User: My target is a Down syndrome cell adhesion molecule-like protein from the spider Trichonephila clavata.

Target sequence: MAVSWFALSMILFTPSLSLNDVPQIGPFNFPGNIDVGMRASVQCAVMTGEPPFQFSWFKDGHKLADPHGISIGNFGDFISNLIISKVDANSNGNYTCKVSNSAGFDERSAVLSVKGVY

Starting minibinder, 64 residues: QFDFDFTEEELEQIFEYLFEYFYNNGGRDVEEFLDFFEKYGDFDEDQKERIREAFYYYLDKYDQ

Modelled complex:
Amino acid sequence: MAVSWFALSMILFTPSLSLNDVPQIGPFNFPGNIDVGMRASVQCAVMTGEPPFQFSWFKDGHKLADPHGISIGNFGDFISNLIISKVDANSNGNYTCKVSNSAGFDERSAVLSVKGVY
Amino acid sequence: QFDFDFTEEELEQIFEYLFEYFYNNGGRDVEEFLDFFEKYGDFDEDQKERIREAFYYYLDKYDQ
């Protein structure tokens, strides 16, 4: 076969840059067995993709803009950490992290269920 | 600056998260872990030594 494995090799080694650039979020879960008055946190970590990233947090479909008792902090450019200092009945809900860049976005959701309240 | 003022407990939680991810993906080598972990920050040599010590602590804990 006259067509060389160099030419085939070159075709196989030219991956799409757009797929490698889109953010991908790692495992996103609250710890189990969270009781009233405990601290809860969850990490929204970008495992692949190109910075800069924009992080957005939502609770039950509503953007978290400046909620009482919830702190959002960044660890470097790749992690946004959501912290609830003392969980209560109002902490229950479905929390979503959305991460975007110029190439696209990813999002993950996790349910927080506080024991002993409703 | 306020966004980066983590407690020791918070920093440990972030470290264990990244360690567990690395470990669950088959990672066992401390220098590979350091290369992975440096995505999340710049560290001087003293900080890298602390990261290595913590890595071995968690590696021993998780290998059980």

Where does the binder sit?

Expert: It lies across the target's strands and adjoining loops. Target F75, F78, I79 and I83 offer a hydrophobic surface, flanked by R39 and M47 in loops. The binder meets it with helices 1 and 2 and its N-terminal loop. All structures and binding effects here are computed, not measured.

User: What does the first trial, E20V/G41A, do?

Expert: Neither binder E20 in helix 1 nor G41 in a loop has a steady target contact. The pair ranks about level with the start, which remains the current lead. The pose shifts and V20 meets target M47, but binder L11 leaves target F75, so gains may offset losses.

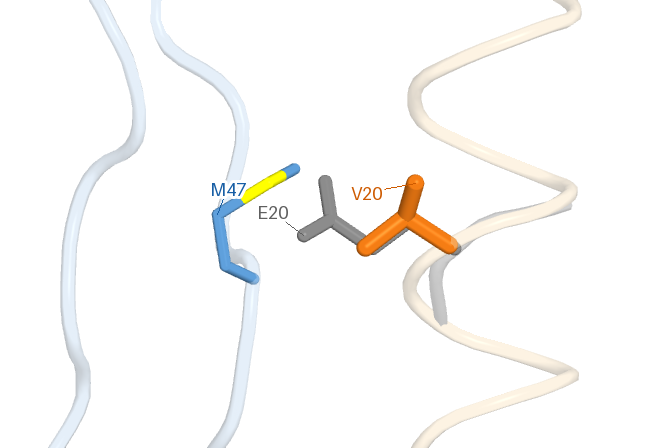
E20V near target M47, with the old binder laid onto the new pose, the old side chain gray, the new one orange and target residues blue. These views use one predicted model apiece and draw its polar contacts as dashes; the discussion ignores those that don't recur across predictions.

User: What about N25R/A54R?

Expert: Binder N25 in helix 1 and A54 in helix 3 also lack steady contacts. Predicted binding is essentially unchanged, and neither mutation is kept. In a shifted pose, R25 only grazes target T48 and G49 while R54 finds no partner, so the arginines probably add little here.

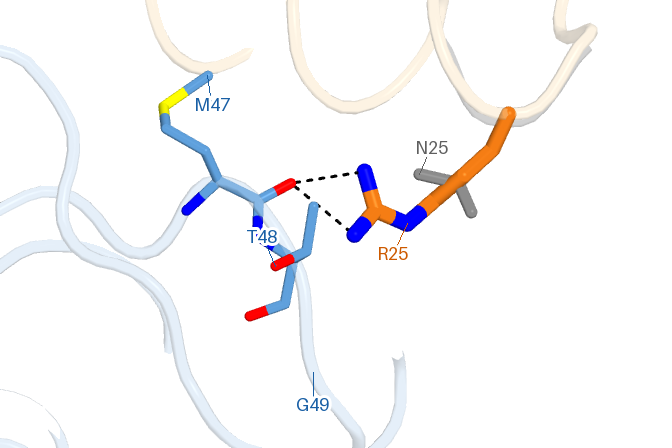
N25R near target M47, T48 and G49, with the old binder laid onto the new pose.

User: How does E10I/I14V fare?

Expert: In helix 1, binder E10 forms a salt bridge with target R39 and touches I83, while binder I14 rests on target F75. The variant ranks about the same and is set aside. I10 retains target I83, and V14 touches target F75 and I79. Binder E9 takes over the salt bridge, which may cushion the loss of E10.

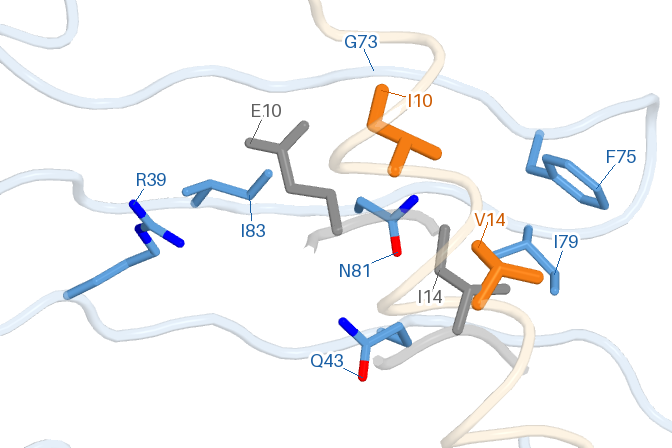
E10I/I14V among target residues including R39, F75, I79 and I83.

User: And E20V alone?

Expert: Binder E20 has no steady partner to lose, and replacing it leaves the ranking much as it was, so the start stays. V20 again meets target M47 as the pose shifts, but binder K39 loses its hydrogen bond to that residue's backbone, possibly cancelling the benefit.

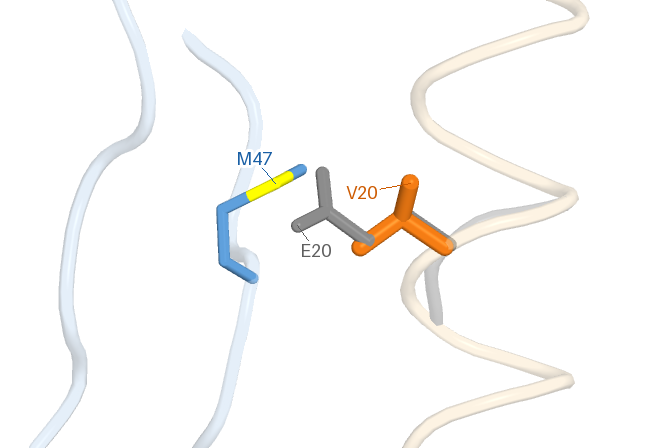
E20V beside target M47, with the old binder laid onto the new pose.

User: What happens with Y17G?

Expert: Binder Y17, in helix 1, lies against target P27, Q43, A45 and M47 and hydrogen-bonds to the P27 backbone. The mutation is predicted to impair binding and is dropped. No reliable pose emerges. Glycine removes the ring and tends to loosen helices, and this starting interface may have too little support elsewhere to compensate.

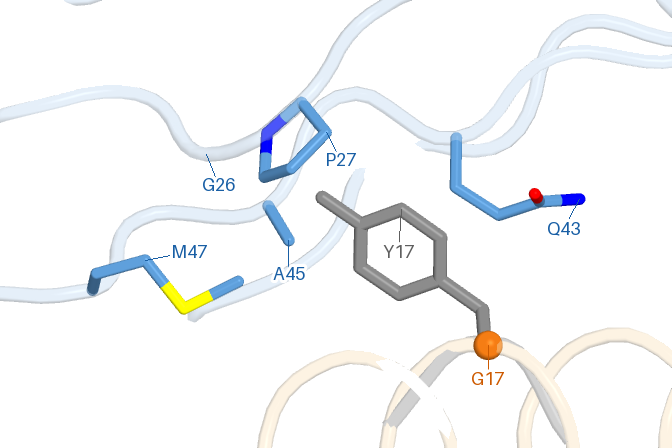
Y17G laid onto the earlier pose, near target P27, Q43, A45 and M47.

User: What about E10A/L18M?

Expert: Binder E10 pairs with target R39, and L18 in helix 1 touches target I79. This variant ranks worse and is discarded. It cannot be placed with confidence, so contacts offer no explanation; either the lost charge or the longer side chain at 18 could be responsible.

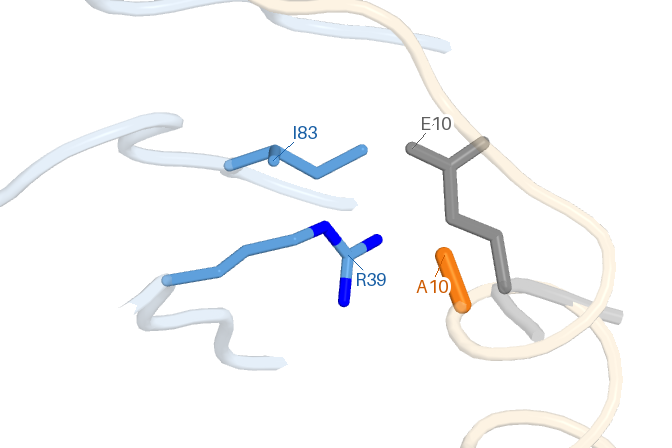
E10A laid onto the earlier pose, near target R39 and I83.

User: And E10I/I14Y?

Expert: These replace binder E10, against target R39 and I83, and binder I14, against target F75. The pair is predicted to impair binding, leaving the start as the current lead. The pose is uncertain. Since E10I is tolerated alongside valine at 14, crowding by the much larger tyrosine is a reasonable guess.

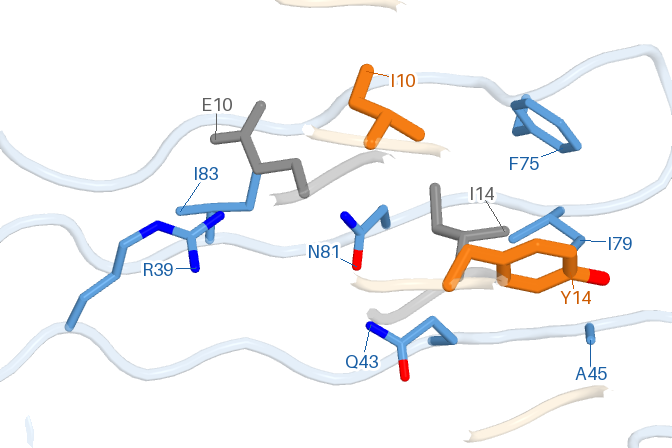
E10I/I14Y laid onto the earlier pose, near target R39, F75, I79 and I83.

User: What does L18A/F37M do?

Expert: Binder L18 touches target I79, and F37 in helix 2 touches target F75. The variant ranks better and becomes the current lead. The pose shifts: A18 meets target F78, M37 keeps target F75, and binder E10 gains a hydrogen bond to target S41. A smaller side chain and a more flexible one may let the helices settle around the target's aromatic rings, though their separate effects are unknown.

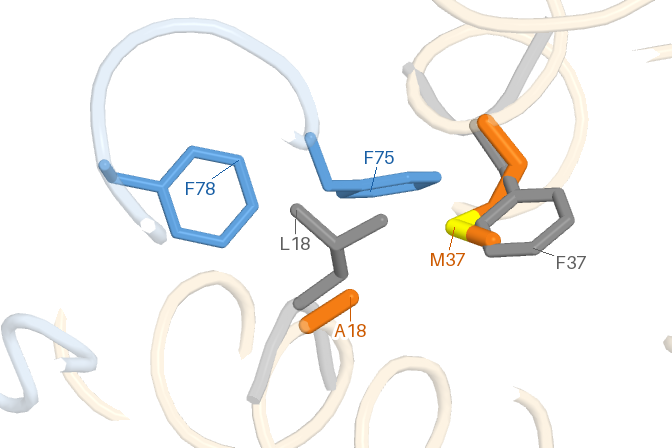
L18A/F37M near target F75 and F78, with the old binder laid onto the new pose.

User: How about N24H/F36Y?

Expert: In the current lead, N24 in helix 1 hydrogen-bonds to the target's M47 backbone and touches T48, while F36 in helix 2 lies on target F78. Together the mutations rank worse and are dropped. H24 has no steady contact, and although Y36 keeps target F78, binder Y40 loses it. The missing hydrogen bond or the disturbed aromatic packing could each matter.

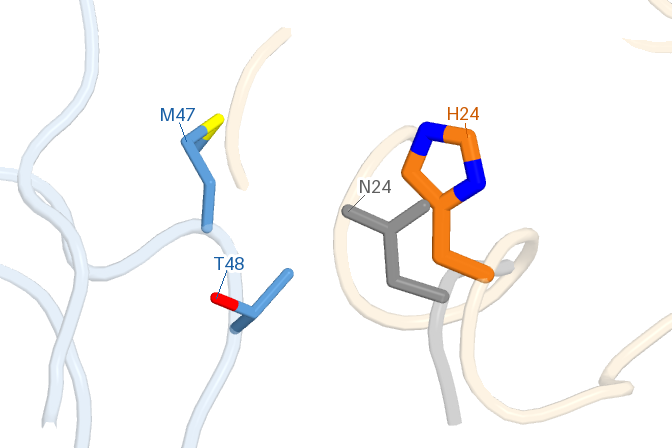
N24H beside target M47 and T48.

User: What does N25R do by itself on this design?

Expert: Binder N25 only brushes target G49. The mutation is predicted to improve binding and joins the current lead. R25 hydrogen-bonds to the backbone of target M47 and G49 and rests against T48. Arginine's long reach and hydrogen-bond donors suit exposed loop carbonyls. Its earlier neutral showing with A54R suggests that it needs the pose adopted after L18A/F37M.

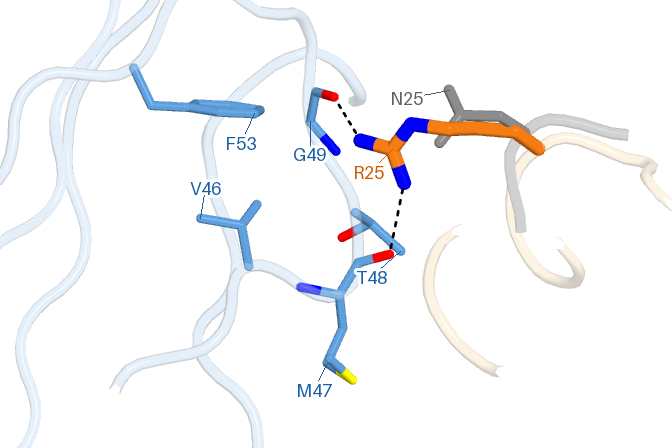
N25R near target V46, M47, T48, G49 and F53.

User: And Y17G/E20V?

Expert: Binder Y17 still contacts target P27, Q43, A45 and M47, and binder E20 now touches that methionine too. The pair ranks better, and both are carried forward. G17 only skims target Q43 and I79, while V20 offers target M47 a nonpolar partner. The backbone of binder Q13 gains a hydrogen bond to target Q43, and binder R25 trades its bond to target M47 for a salt bridge with E50.

Losing the ring may let helix 1 approach more closely once other contacts hold it. Y17G alone ranks worse on the starting design, so context matters, whether that means V20, the intervening mutations or both.

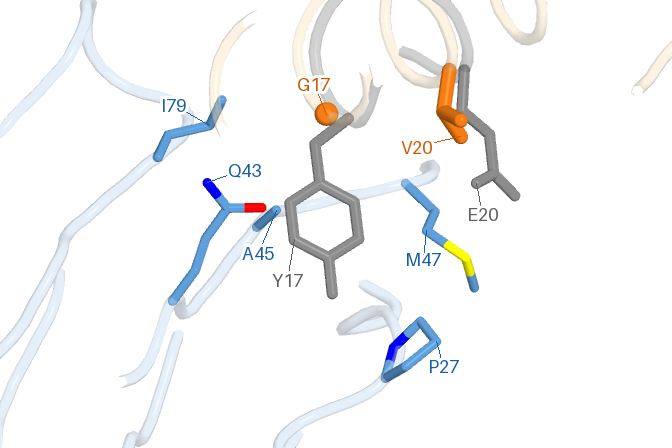
Y17G/E20V near target P27, Q43, A45, M47 and I79.

User: What about F6W/Y21M?

Expert: Binder F6, in the N-terminal loop, covers target G73, N81 and I83; Y21 in helix 1 now sits against target V46, F53 and F78. A worse ranking rules the pair out. M21 keeps the same partners, whereas W6 touches target G73 and N74 but loses N81 and I83. Tryptophan may be too bulky there, or methionine may fill the aromatic patch less well than a ring.

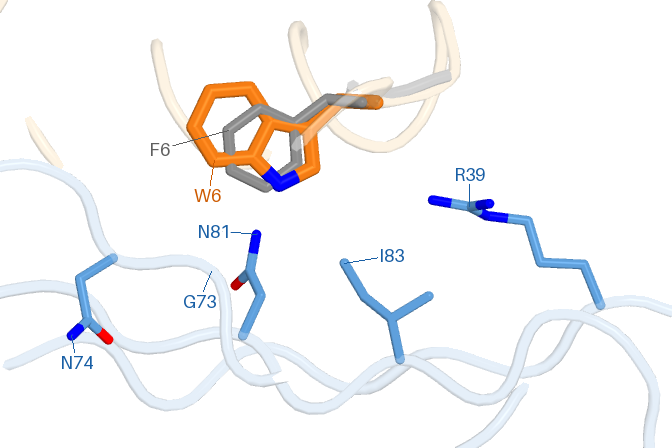
F6W near target R39, G73, N74, N81 and I83.

User: How does Y21I/R25G fare?

Expert: Binder Y21 occupies that same patch, while binder R25 engages the target's G49 backbone, E50 and P51. The variant ranks far worse and is discarded. No dependable pose is found. Removing an aromatic ring and a long polar side chain together plausibly unmoors this end of helix 1.

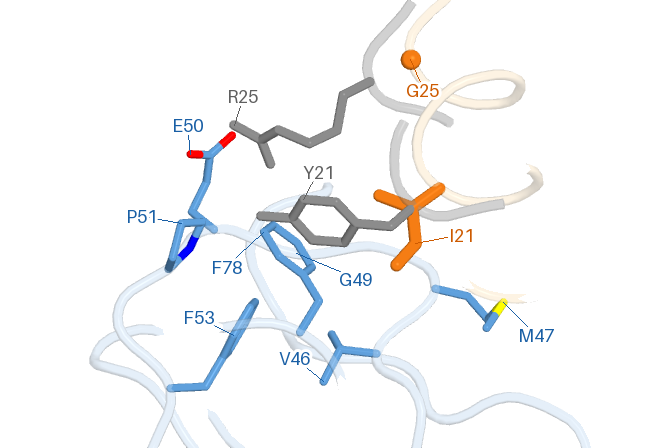
Y21I/R25G with target residues including V46, G49, E50, F53 and F78.

User: And F4L/F6H?

Expert: In the binder's loop, F4 touches target S71, G73 and I83, and F6 touches target G73, N81 and I83. Predicted binding hardly changes, so the current lead stays. L4 has no steady contact, and H6 only grazes target R39, N81 and I83, suggesting that these phenylalanines contribute less than their packing implies.

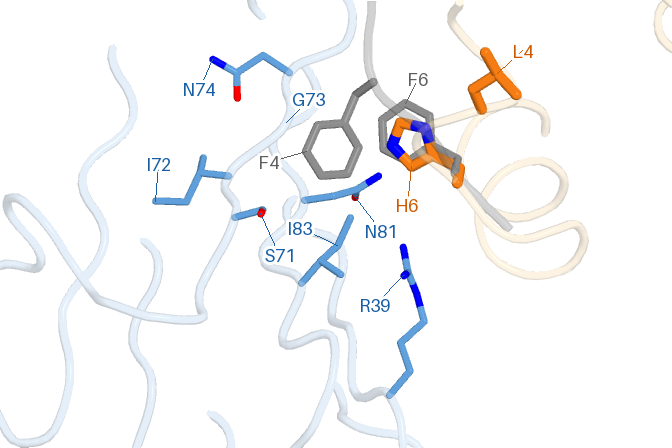
F4L/F6H near target R39, S71, G73, N81 and I83.

User: What does F6Y/Q13K do?

Expert: Binder F6 has those same partners, and Q13 in helix 1 bonds through its backbone to target Q43. The pair ranks about level and is not kept. Y6 retains target I83, and K13 preserves the hydrogen bond, as expected for an interaction that needs no particular side chain.

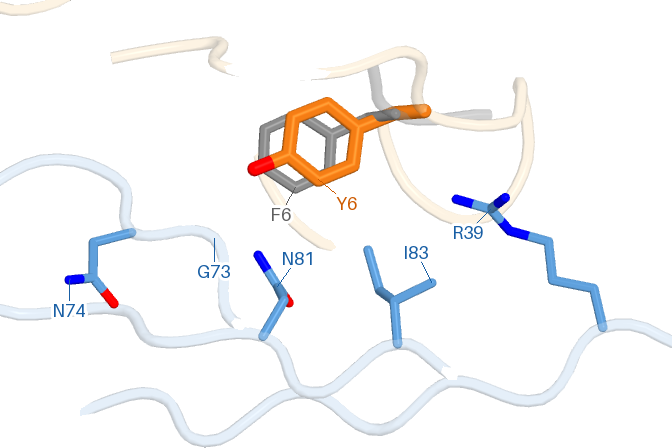
F6Y near target R39, G73, N74, N81 and I83.

User: What about D3E/Y56P?

Expert: Neither binder D3 in the loop nor Y56 in helix 3 steadily contacts the target. The pair is predicted to improve binding and becomes the current lead. The new residues make no steady contact either. Elsewhere, binder F43 gains target F75, binder A18 loses target F78, and binder R25 loses its salt bridge. These contacts do not clearly explain the result; proline might reshape helix 3, but that is speculation.

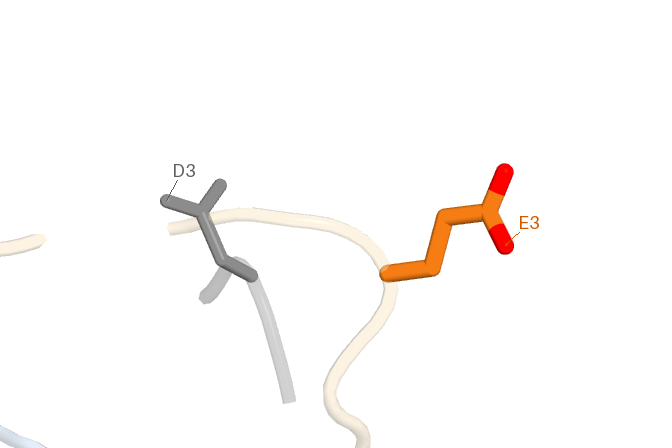
D3E, with the old binder laid onto the new pose and no target residue close enough to draw.

User: How does F6Y/D63E fare?

Expert: Binder F6 still covers target G73, N81 and I83, while D63 in the binder's tail has no steady partner. The ranking barely moves, and neither mutation is adopted. Y6 keeps target N81 and I83 and E63 stays unengaged, consistent with two conservative substitutions.

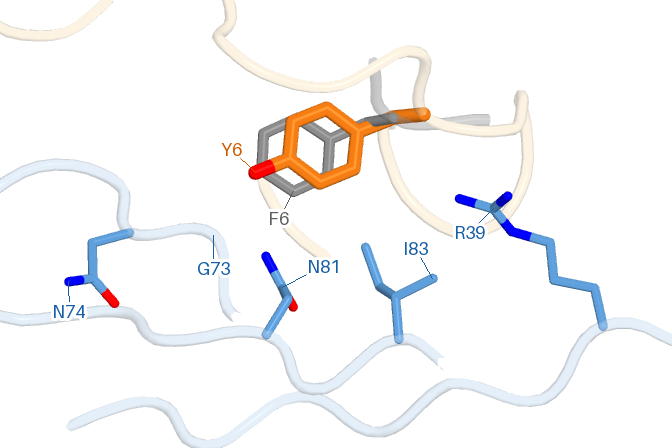
F6Y beside target residues including G73, N81 and I83.

User: And D35A/D46E?

Expert: Binder D35 in helix 2 and D46 in helix 3 have no steady target contacts. The variant ranks about the same, leaving the current lead in place. Neither replacement engages the target, which probably accounts for the lack of effect.

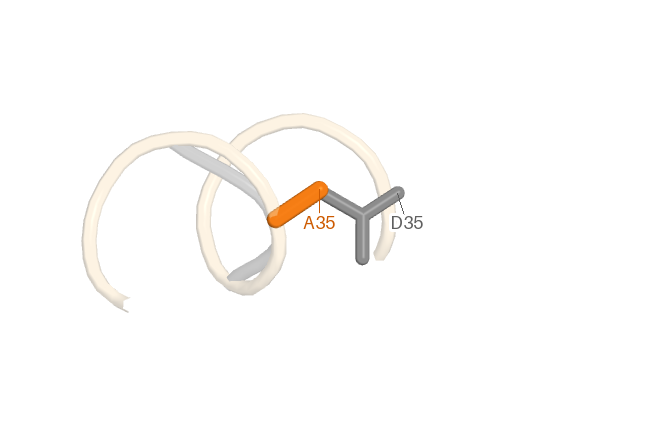
D35A, with no target residue close enough to draw.

User: Which design ranks best overall?

Expert: The one carrying D3E/Y17G/L18A/E20V/N25R/F37M/Y56P. It ranks far better than the start, and its interface is predicted with confidence.

Final sequence: QFEFDFTEEELEQIFEGAFVYFYNRGGRDVEEFLDFMEKYGDFDEDQKERIREAFPYYLDKYDQ

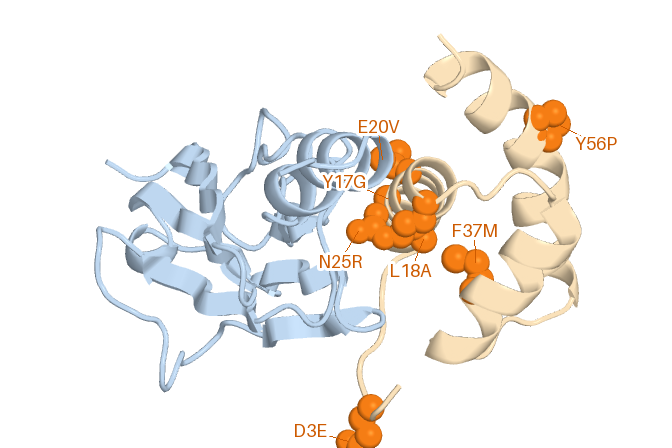
The whole final complex, with the target pale blue, the binder pale orange and side chains that differ from the start as orange spheres.

User: What does this target want from a binder?

Expert: The predictions favor hydrophobic cover for target F75 and F78, supplied by binder I14, F36, M37, Y40 and F43, with aromatic Y21 also reaching target V46 and F53. Along the target's M47 to G49 loop, they favor nonpolar V20 on the binder, beside side chains that hydrogen-bond to backbone, N24 and R25. Of the retained mutations, only N25R shows a gain in isolation.

Small residues at binder positions 17 and 18 suit the final pose, though both arrive with partner mutations and glycine's value depends on context. Binder E10 pairs with target R39 and S41, although E9 can supply the salt bridge in an early variant. Binder positions 4 and 6 are fairly permissive.

The predictions argue most strongly against losing binder Y21 and R25 together. They also disfavor E10A/L18M, E10I/I14Y, N24H/F36Y and F6W/Y21M, which suggests avoiding extra bulk against the target's strands and preserving the hydrogen bonds to its loop.